Researcher: The target is Vsr, a DNA mismatch endonuclease from Acidisoma cellulosilyticum. Its site is a largely helical surface mixing aromatic and charged side chains, and the binder is a nanobody.

Target sequence: MAAIRTGNTKPELAVRRALHARGFRYRLHVKALPGTPDLVMPGRRVAVFVHGCFWHGCLKCDRGIRRPKENAEFWAKKLTQNQARDSRNVVDLQALGWRVVTFWECDTRSKEKLESAIDGLQTFVRV

Starting nanobody: QVQLQESGGGLVQAGGSLRLSCAASAAPSNFYIMGWYRQAPGKERAAAAAADSDGDTIAADSVKGRFTISRDNAKNTVYLQMNSLKPEDTAVYYCAALDDSSLEVVYWGQGTQVTVSS

Structure prediction before any mutation:
Amino acid sequence: MAAIRTGNTKPELAVRRALHARGFRYRLHVKALPGTPDLVMPGRRVAVFVHGCFWHGCLKCDRGIRRPKENAEFWAKKLTQNQARDSRNVVDLQALGWRVVTFWECDTRSKEKLESAIDGLQTFVRV
Amino acid sequence: QVQLQESGGGLVQAGGSLRLSCAASAAPSNFYIMGWYRQAPGKERAAAAAADSDGDTIAADSVKGRFTISRDNAKNTVYLQMNSLKPEDTAVYYCAALDDSSLEVVYWGQGTQVTVSS
Repeated sequence: MAAIRTGNTKPELAVRRALHARGFRYRLHVKALPGTPDLVMPGRRVAVFVHGCFWHGCLKCDRGIRRPKENAEFWAKKLTQNQARDSRNVVDLQALGWRVVTFWECDTRSKEKLESAIDGLQTFVRV
Repeated sequence: QVQLQESGGGLVQAGGSLRLSCAASAAPSNFYIMGWYRQAPGKERAAAAAADSDGDTIAADSVKGRFTISRDNAKNTVYLQMNSLKPEDTAVYYCAALDDSSLEVVYWGQGTQVTVSS
């Protein structure tokens, strides 16, 4: 039986653990911010999303371009709507003075990929 | 095991309205995607409307502007407000809970009949 997911997903937990291991401080699921980022670093004004590749349309892997055959037109519109919502949330966060970083599910697929993605974040937040 | 229970179906004249409800029977869990599917006589079951846990919604073109899906996460309940009903809306309406990583339905309701007379 598939579990119903509302935050704390497996990719999200992987990112959180890697950030914690590197000494980053963060808060989880801040509802007051646009899009309810999966985590935020308030001292650095950084908001982080961890996106499922299928549901948010990842451009880096095959999951992000996969489309269901049943009810294909209906779901294609929903996925497009999700992408528009994600873009709007980024714009709204930036207008509030936040920098936004997105991790994708495929970034967490191996330890190598995850460490590389976290290295990128670490460089990003040094500014 | 989660059970989905629909209510609110029935017979209504064209131009009328109905409100369908679907409640999950299990302990509170927020299905990421809840939806309504319908199966008209002689047709395949097809998606009519869906809502994610944040309340963002979509409706099929055939019902857009007439059907509104809404969701009460605290009650683990999803609603379908159906306005300006047409005879072609006659169908069995099924509540569904979907896995967001595959868009596969993990739970189906038993269905509720909606009949729209001319």

How do they meet?

Modeller: Every verdict on binding comes from scoring a predicted interface, so neither structures nor outcomes are measured. Numbering is sequential along each chain, without an antibody scheme. Binder Y32 and I33 in CDR1 rest against target W55. In CDR2, binder D52 and D56 pair with target K78 and R85, while CDR3 leucines cover target F54, W55 and W75.

Researcher: What does S101R+S102T do in CDR3?

Modeller: It ties with the start in the prediction and is not kept. Both serines only graze target F54. Binder R101 forms a salt bridge with target E105 but sits near target R63, so attraction and repulsion may cancel.

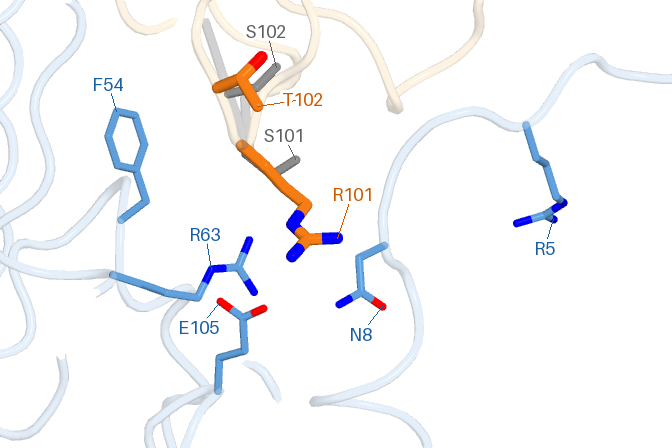
S101R+S102T near target F54, R63 and E105, with old side chains gray, new ones orange and target residues blue. Throughout, dashed lines are the polar contacts of just the one model drawn; the discussion ignores those that don't recur across predictions.

Researcher: And S53Y+D100W?

Modeller: That design underperforms the start in silico and is dropped. Two marginal contacts become fuller ones, binder Y53 against target T6 and binder W100 against target E105, but the pose shifts. Accommodating the larger rings may cost more than they contribute.

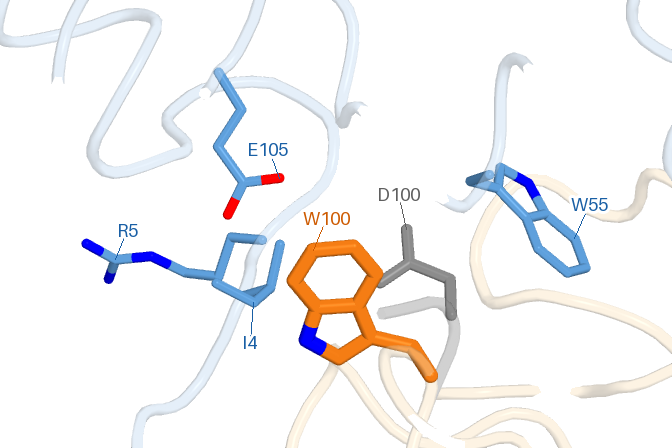
D100W with target I4, R5, W55 and E105.

Researcher: What about S102T alone?

Modeller: It is level by the score, so the start stays. The binder trades a glancing contact with target F54 for one with target P68, and the extra methyl group seems to matter little.

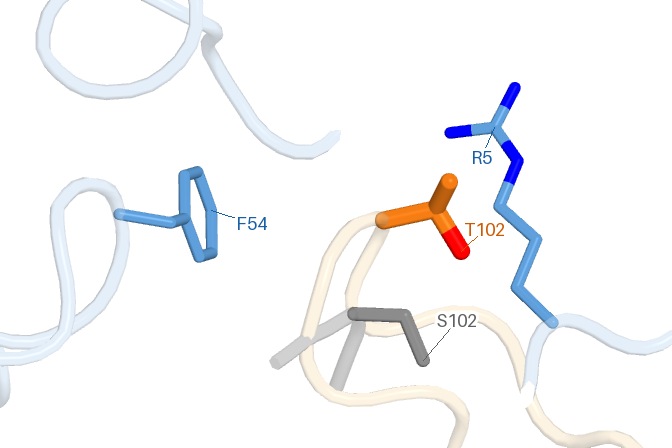
S102T with target R5 and F54.

Researcher: How does L98F+S101Y fare?

Modeller: It comes out ahead in the prediction and becomes the best design so far. Binder F98 reaches target W55 and W75, where leucine meets only W75, and binder Y101 lies against target P11 and E105. The pose shifts, with binder Y32 gaining hydrogen bonds to target N82 and R85. The rings plausibly bury more surface, though neither mutation can be credited alone.

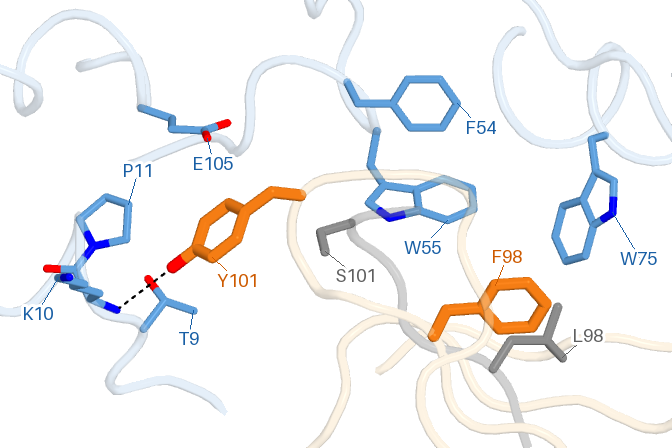
L98F+S101Y with target P11, W55, W75 and E105.

Researcher: On that background, what about Y32K+I33P+S53V?

Modeller: It is far inferior by the score and is discarded. Binder K32 merely brushes target I4, giving up tyrosine's hydrogen bonds and its contact with target W55. Binder P33 keeps target W55 but loses W75 and K78, while binder position 53 stays peripheral. The pose moves, perhaps because CDR1 loses its anchoring.

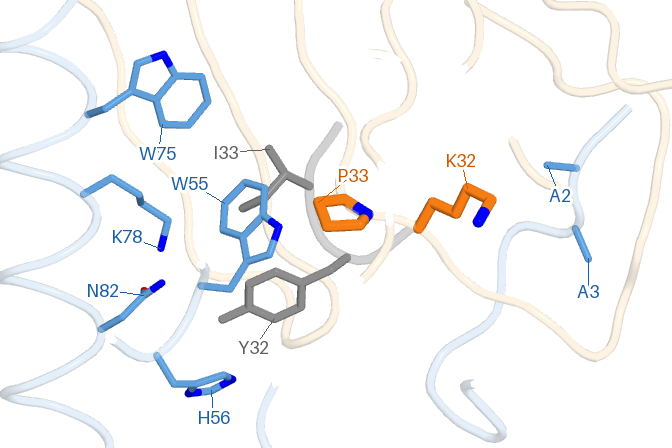
Y32K+I33P with target W55, W75, K78 and N82.

Researcher: What comes of A50N+T57D+D100Y?

Modeller: It falls far behind in the prediction and is not kept. Beforehand, binder A50 sits against target F74 and W75, binder T57 makes a backbone hydrogen bond to target Q81, and binder D100 skims target W55. The variant cannot be placed reliably, so a polar asparagine suiting those rings poorly is only a guess.

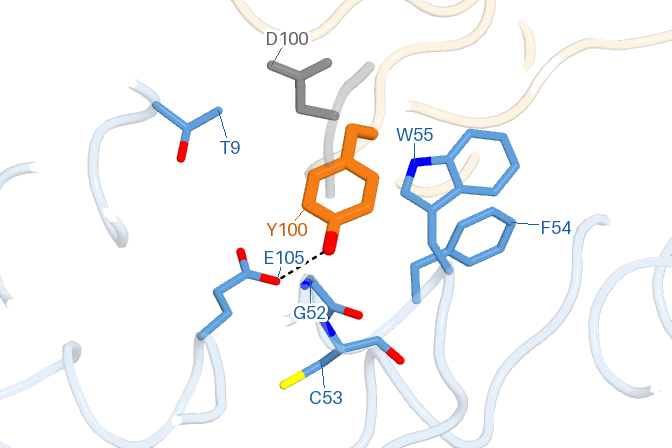
D100Y with target F54, W55 and E105.

Researcher: And Y32R+D52L+S53R+S102A?

Modeller: This underperforms heavily in silico and is set aside. Its pose is too uncertain to read, but it removes the tyrosine that bonds to target N82 and R85 and the aspartate that pairs with target K78 and R85. Adding arginines near that positive patch could compound the loss.

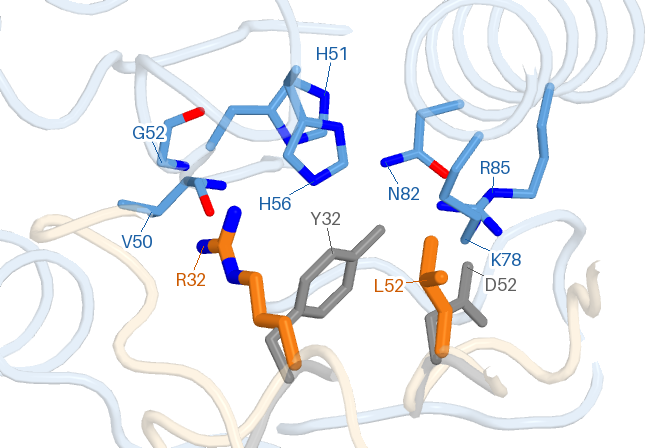
Y32R+D52L laid onto the earlier design's pose, with target K78, N82 and R85.

Researcher: What does D54T do in CDR2?

Modeller: The prediction is essentially unchanged, and D54 stays. Threonine still lies against target R85, with a hydrogen bond replacing the salt bridge, although binder F98 and D99 lose contacts with target W55. A charge at this position appears dispensable.

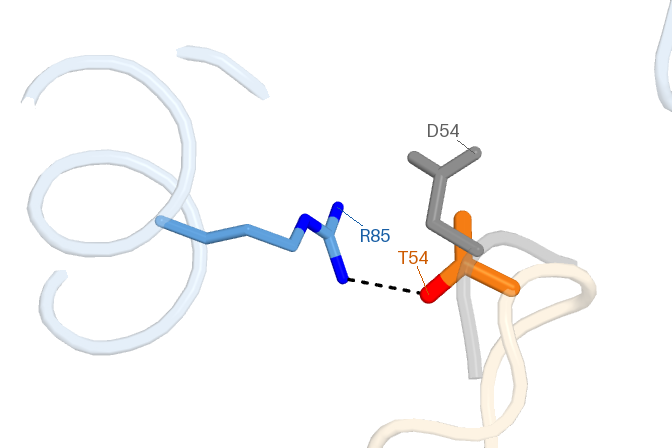
D54T with target R85.

Researcher: How about D100K?

Modeller: It outperforms the best design so far in silico and is carried forward. Aspartate hardly reaches target W55, whereas lysine forms salt bridges with target E12 and D38 and a hydrogen bond to the backbone of target V50. A long, positive side chain seems to suit this acidic spot, even though binder L103 loses target W75.

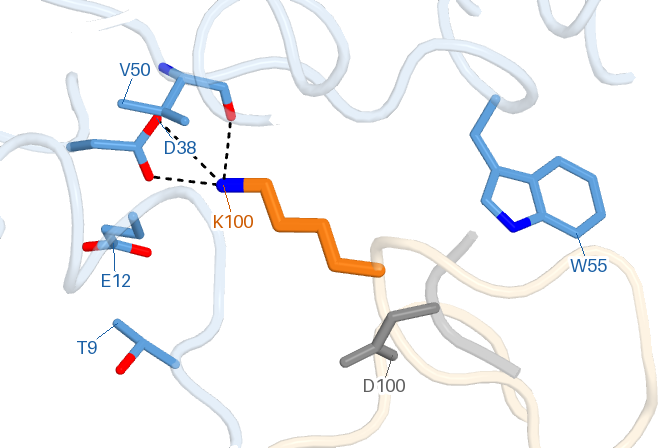
D100K with target E12, D38, V50 and W55.

Researcher: And D56H?

Modeller: The design comes out far behind in the prediction, so D56 stays. The aspartate lies against target Q81 and pairs with target R85, while histidine holds no stable contact. The pose shifts, and binder D54 no longer rests on R85. This single mutation suggests that the acid helps hold CDR2 in place.

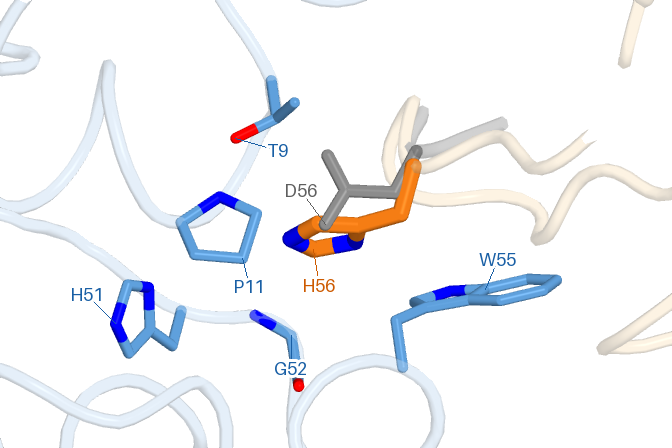
D56H, with the old binder laid onto the new pose and target P11, H51 and W55 drawn.

Researcher: What happens with D52S+Y101F?

Modeller: By the score it is far inferior, and neither mutation is kept. Binder S52 offers a hydrogen bond to target K78 in place of salt bridges to K78 and R85. Binder F101 retains tyrosine's contacts with target P11, G52 and E105. The lost charge is the likelier cause, though the missing hydroxyl could also matter.

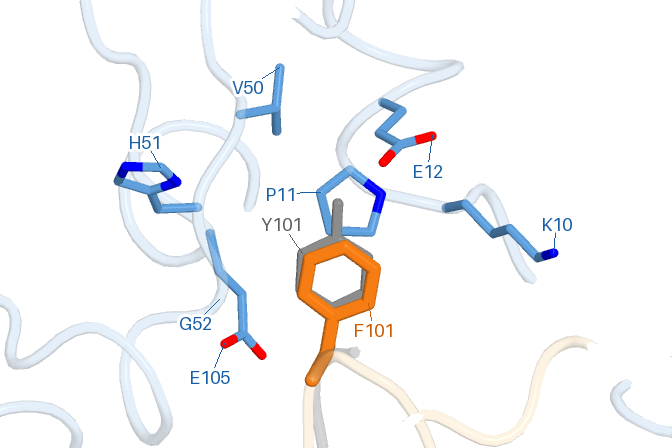
Y101F with target P11, G52 and E105.

Researcher: What about K100M?

Modeller: It underperforms by a wide margin in silico, so lysine remains. Methionine settles against target T9, without the salt bridges to target E12 and D38, and binder Y37 loses its hydrogen bond to target W75. Since methionine is similarly long and flexible, lysine's charge is probably what counts.

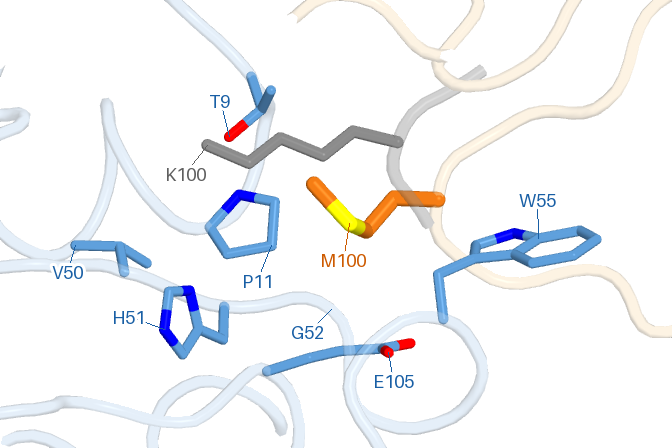
K100M with target T9, V50 and G52.

Researcher: And A50L+D54L+D56R+K100H?

Modeller: That lands far behind in the prediction and is dropped. No dependable pose emerges, so the new contacts are unknown. It removes acids that pair with target R85 and the lysine that pairs with target E12 and D38. That fits the earlier losses at binder positions 56 and 100, and leaves the effect of A50L unresolved.

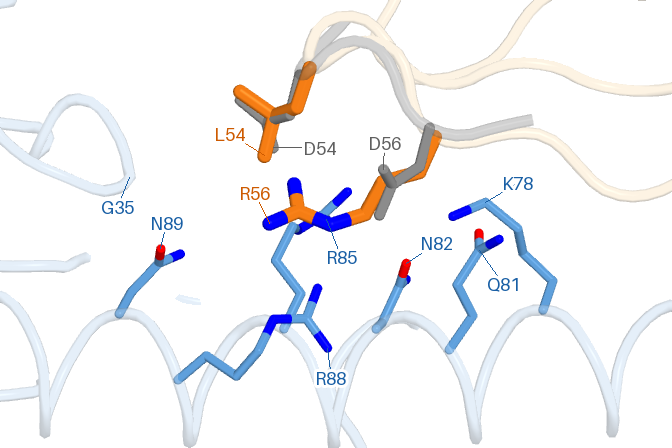
D54L+D56R laid onto the earlier design's pose, with target K78, Q81 and R85.

Researcher: How does I33V+A50V+D54E do?

Modeller: It is superior by the score and becomes the best design so far. Binder V33 keeps only target W55, binder V50 meets target F74 and W75 as alanine does, and binder E54 touches target R85 without the salt bridge. Valine may fill the space at position 50 better, but the contacts do not clearly explain the gain.

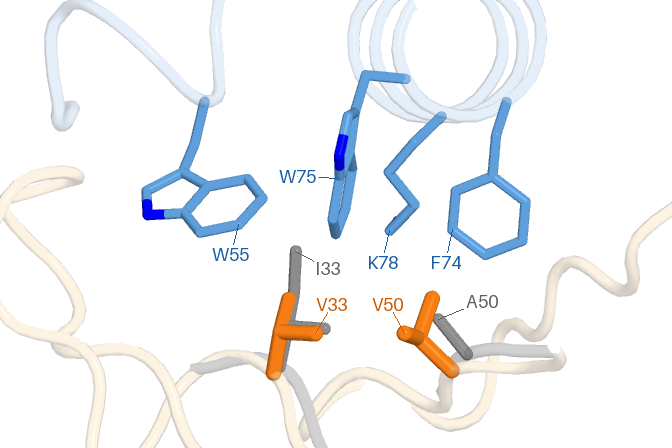
I33V+A50V with target W55, F74, W75 and K78.

Researcher: What about N30S+I58L+L103I+V105H?

Modeller: It comes out ahead in the prediction, and all four mutations are kept. Binder I103 adds target W55 to the existing contact with F54, while binder L58 keeps target F74, K77 and K78 but loses Q81. Binder S30 and H105 make no lasting contact. Elsewhere, binder Y37 regains target W75 as binder V50 leaves it, and binder Y32 loses its bond to target N82. A closer fit around the aromatics may help, though no mutation is isolated.

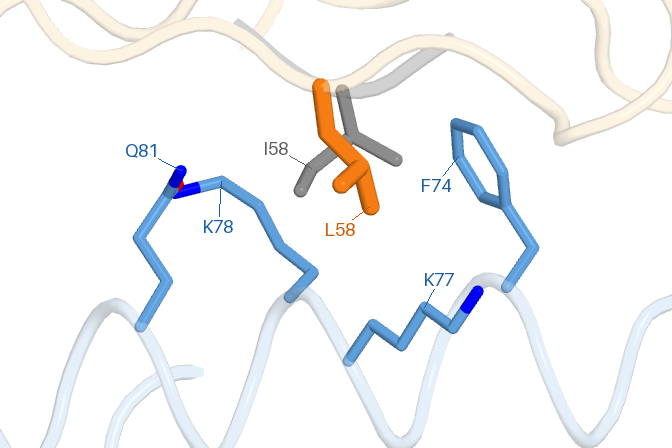
I58L with target F74, K77, K78 and Q81.

Researcher: Which design is best overall?

Modeller: That one, which far outperforms the start in silico and has a confidently predicted interface. It carries N30S+I33V+A50V+D54E+I58L+L98F+D100K+S101Y+L103I+V105H.

Its sequence: QVQLQESGGGLVQAGGSLRLSCAASAAPSSFYVMGWYRQAPGKERAAAAVADSEGDTLAADSVKGRFTISRDNAKNTVYLQMNSLKPEDTAVYYCAAFDKYSIEHVYWGQGTQVTVSS

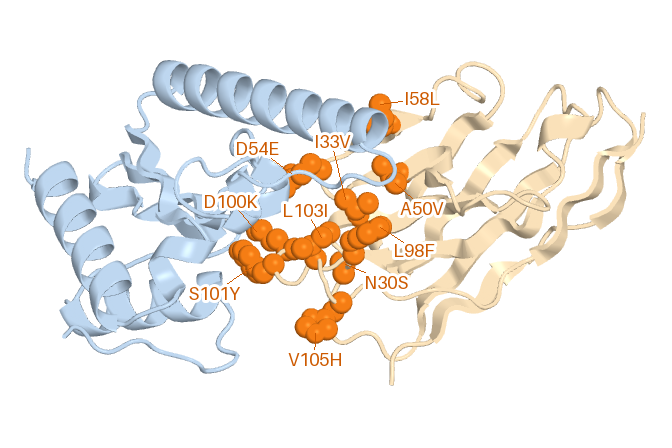
The whole final complex, with the target pale blue, the binder pale orange and side chains that differ from the start as orange spheres.

Researcher: What does this target want from a binder?

Modeller: The predictions favor matched charges around a hydrophobic center. Binder aspartates at 52 and 56 serve the positive patch of target K78 and R85, and a lysine at 100 reaches target D38. Single mutations support positions 56 and 100 most directly.

For target F54, W55, F74 and W75, the favored binder offers aromatics at 32, 37 and 98 and aliphatic side chains at 33, 50, 58 and 103. Binder Y101 extends the interface to target P11 and E105. These preferences rest on modelled contacts and combined mutations, so they are less certain.

The predictions argue against removing the charges at binder positions 52, 56 and 100, and more tentatively against a positive residue at 32. Positions 54 and 102 tolerate the modest substitutions tried alone there.